Side-chain swaps in a minibinder against a DUF1203 protein

The target was a DUF1203 domain-containing protein from Actinomycetes, possibly just one domain of it. The site was mainly a short helix near its N-terminus, along with neighbouring strand and loop residues. Nobody measured binding here; every structure and outcome was predicted by computation.

Target sequence: MTFQIHAIPTADLTLIRATATEQITAEGGEPARCCLRDAVAGDDLLLANYEPPLPEGTPYRETGAVFVHAEPCAGPESTDRYPSDWHRRPQVLRAYDARGWIHPATTVHDGTDPESAIVKQLAEPGVAWIHSRNVAYGCYMFTITAAGGR

Starting binder, 68 residues: QPYMTPEEAIKVLQKLPKRAKDMKDAERVIKMLTDFVEEHYPGYMADGDYRRRFDRAKEEAREYVRRQ

A model of the two together, with the target as the first chain:
């Protein structure tokens, strides 16, 4: 069984780009959530508040800062492979059930084999999707789902 | 190759109340989306079903922002 990764959806990116007020010239290495890549020095970035989608009734909705490219960009390199720039970055794999509650399969990986960690977590009963988040600051990075509805 | 589809434009309108600061901000984004769809997808704007959905999304966004 495979997985899919999801950058911030186009509708959300469009709204961020139309309304954000914090534009920053990249120093290089800022993790852009529109394309799941590290920014190159000189890139125009927006720093925006973003709430990744969860079901309405959950108490676990969170809002936090994300970088995105100020202009529409190429998007993710692929949808079925872990982002190549982000290997070796420790992440929380925050698992959710279908209600949007945090699932006990939630774990941390150290960045060395994130795809194996993702596949193992998606195999746990009741896991509906995953948010990958930075360990120290907890910032949202991207969403992971099972391919083909599993 | 436009960066947004007609259905995505409707989704932007539906999400607009979460981010617009006031009616001026909302109208600016509504104009941007309208211009985008008219430029890149004129057949959709001529389609009565799509046009009604688009117009409804615009008015719902306006109403929500107006209540703030």
């Amino acid at each position: 069984m495979t997985f899919q990764i999801h950058a911030i959806p186009t509708a959300d990116l469009t709204l961020i780009r139309a309304t954000a007020t914090e534009q920053i010239t990249a120093e290089g290495g800022e993790p852009a959530r529109c394309c799941l890549r590290d920014a190159v020095a000189g890139d125009d970035l927006l720093l925006a508040n973003y709430e990744p989608p969860l079901p309405e009734g959950t108490p676990y909705r969170e809002t936090g800062a994300v970088f995105v490219h100020a202009e529409p960009c190429a998007g993710p390199e692929s949808t079925d492979r872990y982002p190549s720039d982000w290997h070796r970055r420790p992440q929380v794999l925050r698992a959710y059930d279908a209600r949007g509650w945090i699932h006990p399969a939630t774990t941390v990986h150290d960045g060395t084999d994130p795809e194996s960690a993702i596949v193992k977590q998606l195999a746990e009963p009741g896991v509906a999707w995953i948010h990958s988040r930075n360990v120290a600051y907890g910032c949202y990075m991207f969403t992971i789902t099972a391919a083909g509805g599993r | 190759q436009p960066y947004m589809t007609p259905e995505e434009a409707i989704k932007v309108l539906q999400k607009l109340p979460k981010r617009a600061k006031d009616m001026k901000d909302a109208e600016r984004v509504i104009k941007m989306l309208t211009d985008f769809v008219e430029e890149h997808y004129p057949g959709y704007m001529a389609d009565g079903d799509y046009r009604r959905r688009f117009d409804r999304a615009k008015e719902e966004a306006r109403e929500y922002v107006r209540r703030q």

Each round made one swap in the best design so far, which I call the reference. Target residues are always labelled as such, and all others are the binder's.

Round 1 was K11->E in the binder's first helix, where the lysine only grazed target A11. Predicted affinity rose relative to the start, and the variant became the reference. E11 settled against target A11, while K15 stopped packing against target D12. Glutamate may suit a helix already rich in lysines, though the contacts don't establish that.

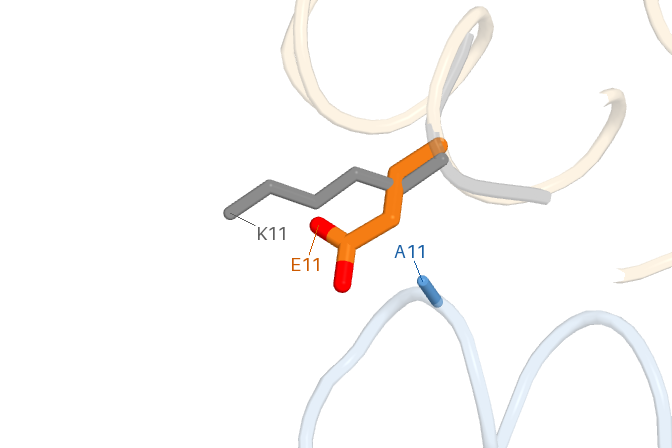
K11->E beside target A11, with the old side chain in gray, the new one in orange and the target in blue. Each close-up shows one of several predicted models, with close polar atoms joined by dashes; some don't hold up in repeat predictions, and the text doesn't count them.

Round 2 was Y3->Q in the N-terminal loop, where the tyrosine rested on target P72. The swap was predicted to be detrimental to binding. Q3 still reached the proline, but M4 lost target T10. Aromatic rings sit well on proline, and this one may also have positioned the loop.

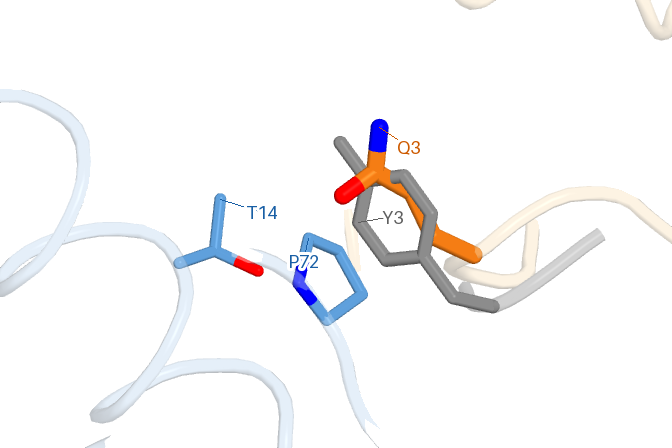
Y3->Q with target T14 and P72.

Round 3 was R19->N in the first helix. The arginine lay across target L15, I16 and T19 and hydrogen-bonded to the backbone of target N49. This binder was a weaker predicted hit than the reference. N19 kept only target L15, probably being too short to span the patch.

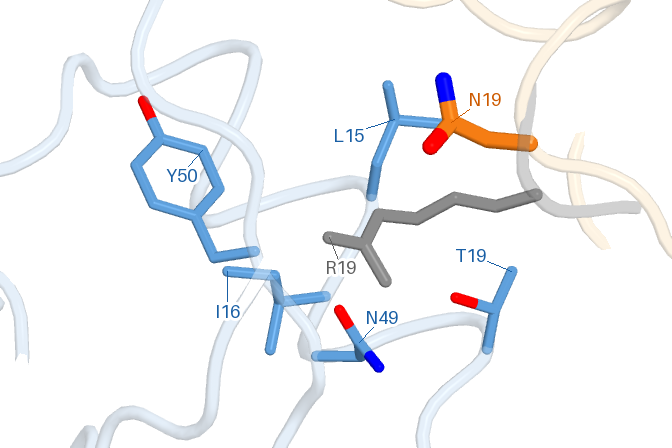
R19->N with target L15, I16, T19, N49 and Y50.

Round 4, Y3->V, replaced the ring on target P72 with a small hydrophobic group. The change hurt modelled binding. V3 touched the proline, but M4 again came off target T10, suggesting that hydrophobicity alone was not enough.

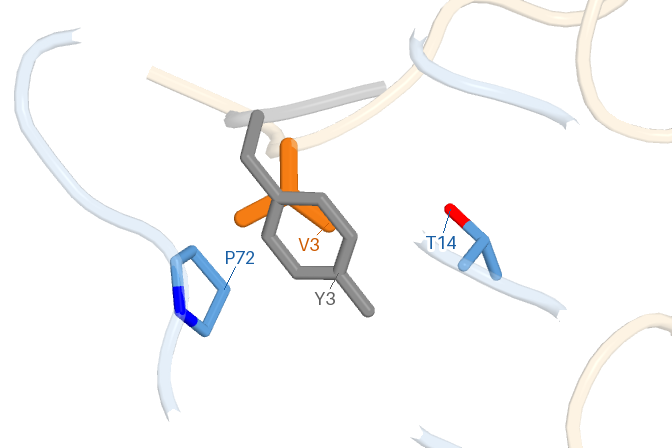
Y3->V near target T14 and P72.

Round 5 was R19->Y, replacing the arginine that contacted target L15, I16, T19 and N49. Predicted affinity rose sharply, and this became the reference. Y19 packed against target D12, L15 and I16 and hydrogen-bonded to that aspartate. Elsewhere, E8 gained a hydrogen bond to target T10, K15 packed against target D12 again and K18 met target E51, while V29 eased off target A18. The ring probably covered the hydrophobic patch while delivering its hydroxyl to the carboxylate next door.

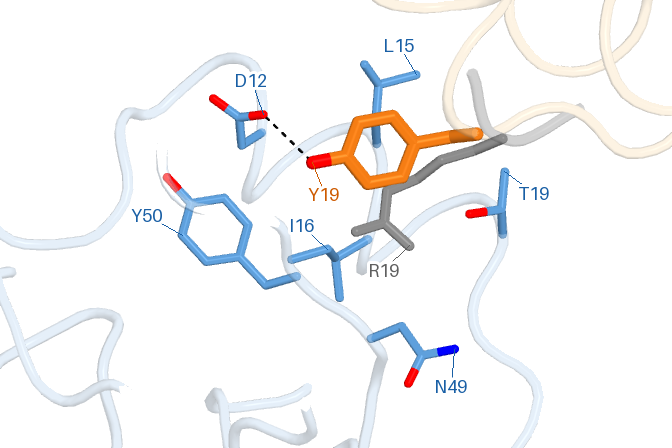
R19->Y among target D12, L15, I16, T19 and N49.

Round 6 was V29->Y in the second helix, where the valine just brushed target L15, A18 and T19. For predicted binding, this was strongly detrimental. Y29 pressed on target A18 and T19, and K15 gained target A11, but M4 lost target T14 and R28 lost its hydrogen bond to the backbone of target A18. The extra bulk likely shifted how the binder sat.

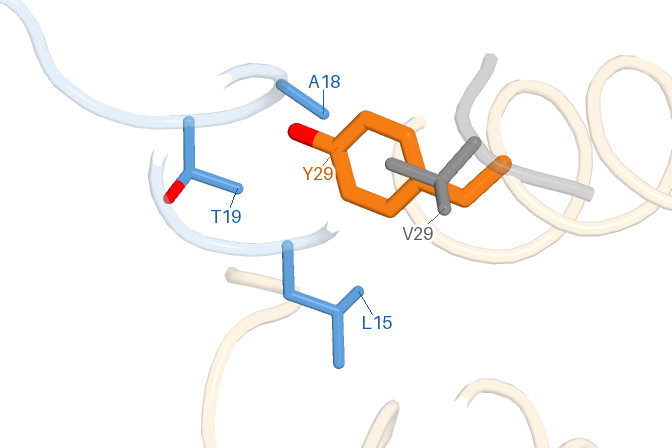
V29->Y facing target L15, A18 and T19.

Round 7 was Y3->S, putting a small polar residue where the ring met target P72. The result was a weaker computed hit than the reference. S3 only skimmed target T10, and M4 lost target T14. Serine was presumably too short to reach the proline and steady the loop.

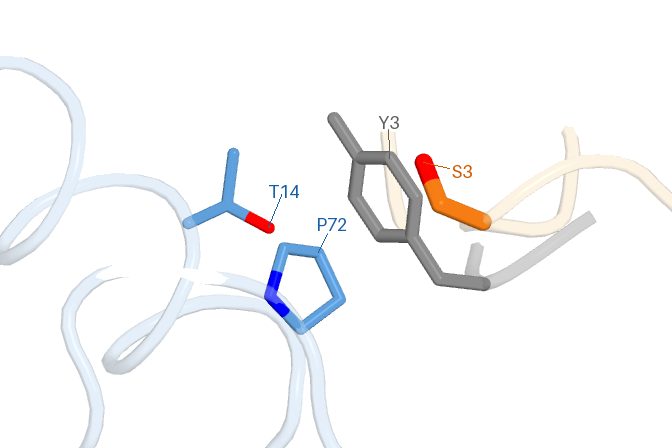
Y3->S with target T14 and P72.

Round 8 was V12->H in the first helix, where the valine nestled among target A11, T14 and L15. The change badly hurt predicted binding. The variant could not be placed reliably on the target, so there were no new contacts to read. My guess is that histidine was too large and polar for the space.

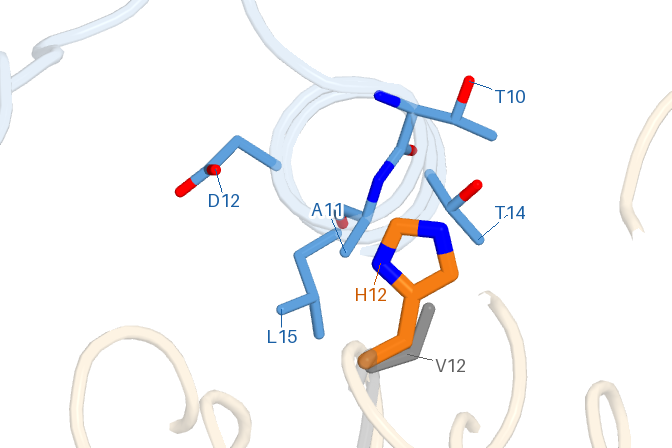
V12->H laid onto the reference's pose, with target T10, A11, D12, T14 and L15.

Round 9 was R28->D in the second helix, where the arginine hydrogen-bonded to the backbone of target A18. Expected affinity stayed about level, and the reference kept R28. D28 made no lasting contact with the target, so that hydrogen bond seemed to contribute little.

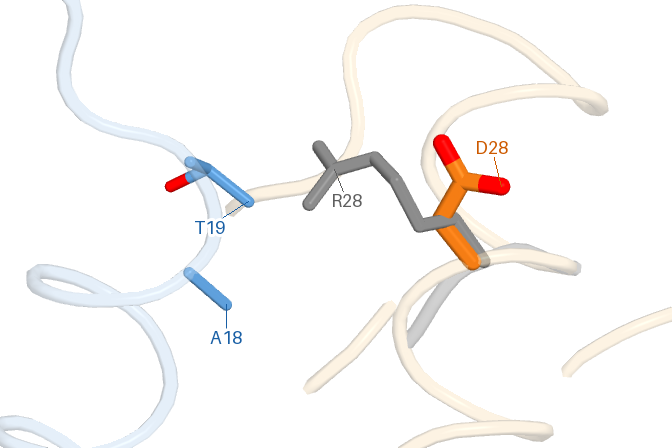
R28->D near target A18 and T19.

Round 10 was Y19->F, removing the hydroxyl from a ring that bonded to target D12 and covered target L15 and I16. This was detrimental to modelled binding. F19 held only target L15, and E8 lost its hydrogen bond to target T10. Since the side chains differ only by the hydroxyl, its bond probably anchored the ring over the patch.

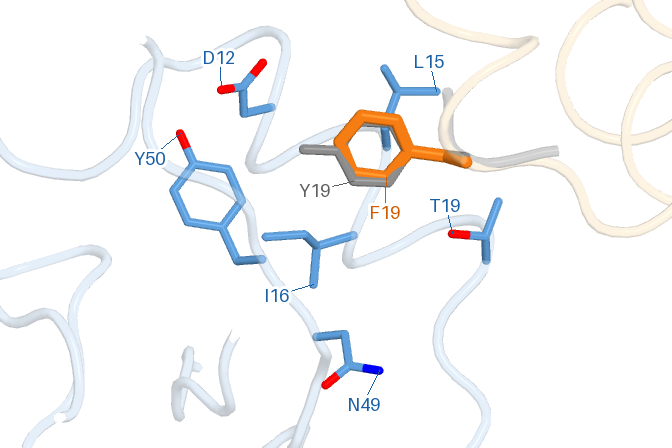
Y19->F among target D12, L15, I16, T19 and N49.

Round 11 was V12->N, placing a similarly sized polar group where valine touched target A11, T14 and L15. This binder was a far weaker predicted hit than the reference. N12 kept the same neighbours, but Y3 lost target P72, L16 lost target L15, and E8 lost its bond to target T10. Meanwhile K21 bonded to the backbone of target T19 and V29 met target A18. Burying an amide without a partner is costly, and the binder appeared to shift around it.

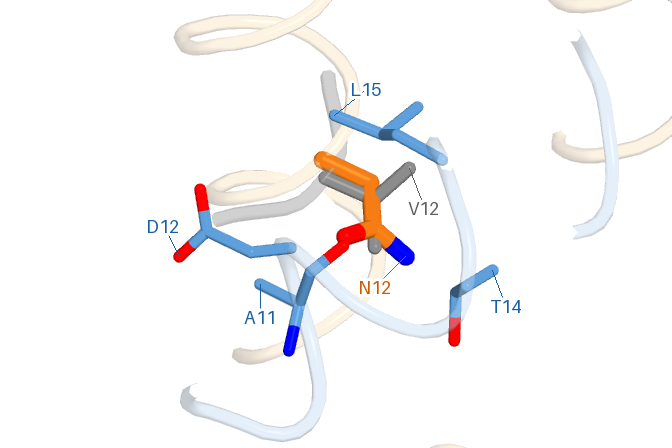
V12->N with target A11, D12, T14 and L15.

Round 12 was E8->A in the first helix, where the glutamate both packed against and hydrogen-bonded to target T10. The change hurt computed binding severely. A8 made only glancing contact with target A11. Alanine apparently lacked the reach for this end of the target helix, though the swap removed packing, charge and hydrogen bonding all at once.

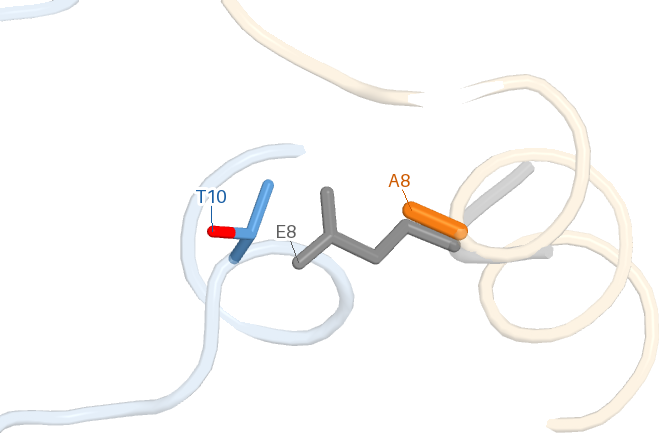
E8->A beside target T10.

Round 13 was Y3->N, again at the tyrosine lying on target P72. Predicted affinity fell relative to the reference. N3 hardly reached target T10 or P72, and M4 lost target T14. Like glutamine, valine and serine, asparagine loosened M4, which supports the idea that the ring positioned its neighbour.

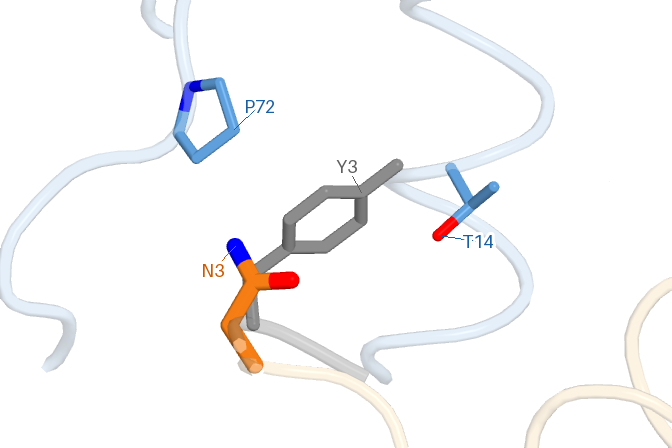
Y3->N near target T14 and P72.

Round 14 was M32->N in the second helix, where the methionine lightly touched target T14 and A18. The swap was roughly neutral for predicted binding and was not kept. N32 had no persistent target contact, and there was probably little to lose at this edge.

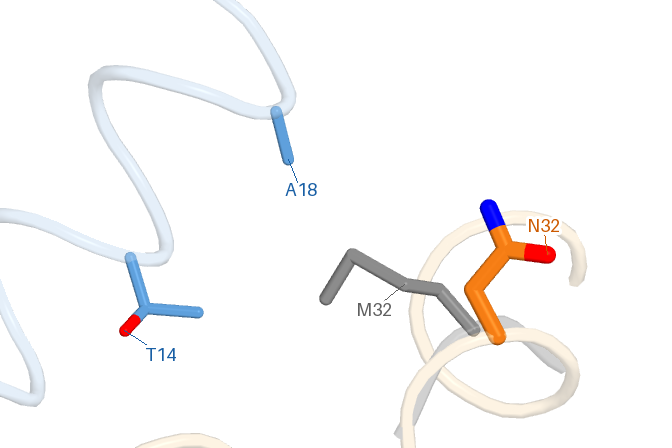
M32->N with target T14 and A18.

Round 15 was V12->A, trimming the side chain that sat among target A11, T14 and L15. This binder was a stronger predicted hit and became the reference. A12 kept target A11 and L15, and V29 regained target A18. The gain came even though E8 lost its hydrogen bond to target T10 and E11 now lay near the like charge of target D12. A smaller, still nonpolar residue may have let the helices sit closer.

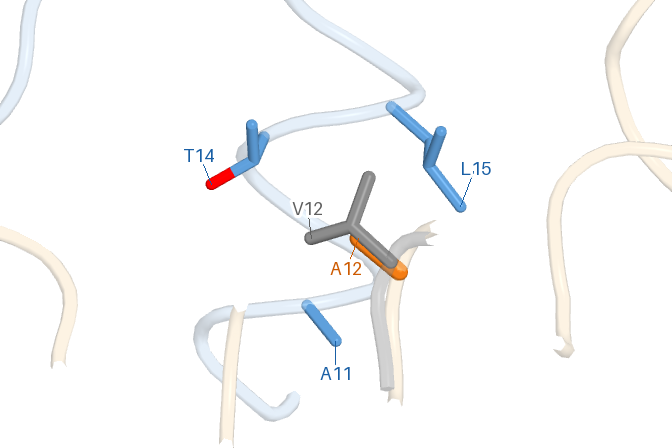
V12->A with target A11, T14 and L15.

Round 16 was A46->K in the third helix, where the alanine had no stable contact with the target. The change was about neutral for modelled binding, and the reference stood. K46 found no target partner either, presumably because it lay away from the site.

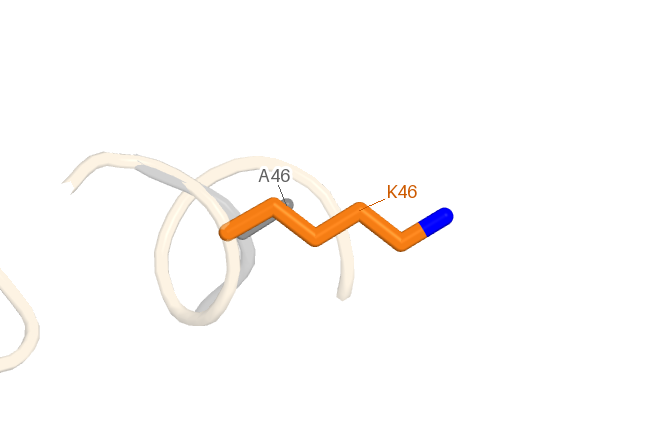
A46->K, with no target residue close enough to draw.

The best design overall was K11->E + V12->A + R19->Y. It ranked far above the start in predicted binding, and its interface was modelled with confidence.

Final sequence: QPYMTPEEAIEALQKLPKYAKDMKDAERVIKMLTDFVEEHYPGYMADGDYRRRFDRAKEEAREYVRRQ

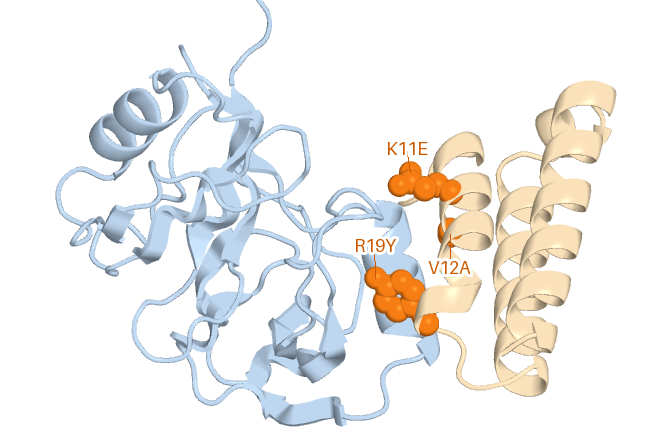
The whole final complex, with the target pale blue, the binder pale orange and the side chains that differ from the start as orange spheres.

Against this target, the predictions favored a binder whose first helix carried the interface. Position 12 did best small and nonpolar against target A11 and L15, with alanine ahead of valine. Position 19 favored tyrosine, its ring on target L15 and I16 and its hydroxyl on target D12. Position 8 favored glutamate over alanine for reaching target T10, although the best design kept only the packing there. Glutamate also beat lysine at position 11, and in the loop, Y3 on target P72 beat every replacement tried. The final model also had salt bridges from K15 to target D12 and from K18 to target E51, plus packing by M4 and L16, but those positions were never varied.

The predictions argued against histidine or asparagine at position 12, a bulky ring in place of V29, asparagine or phenylalanine at position 19, and smaller nonaromatic residues at position 3. They were largely indifferent to the swaps tried at positions 28, 32 and 46.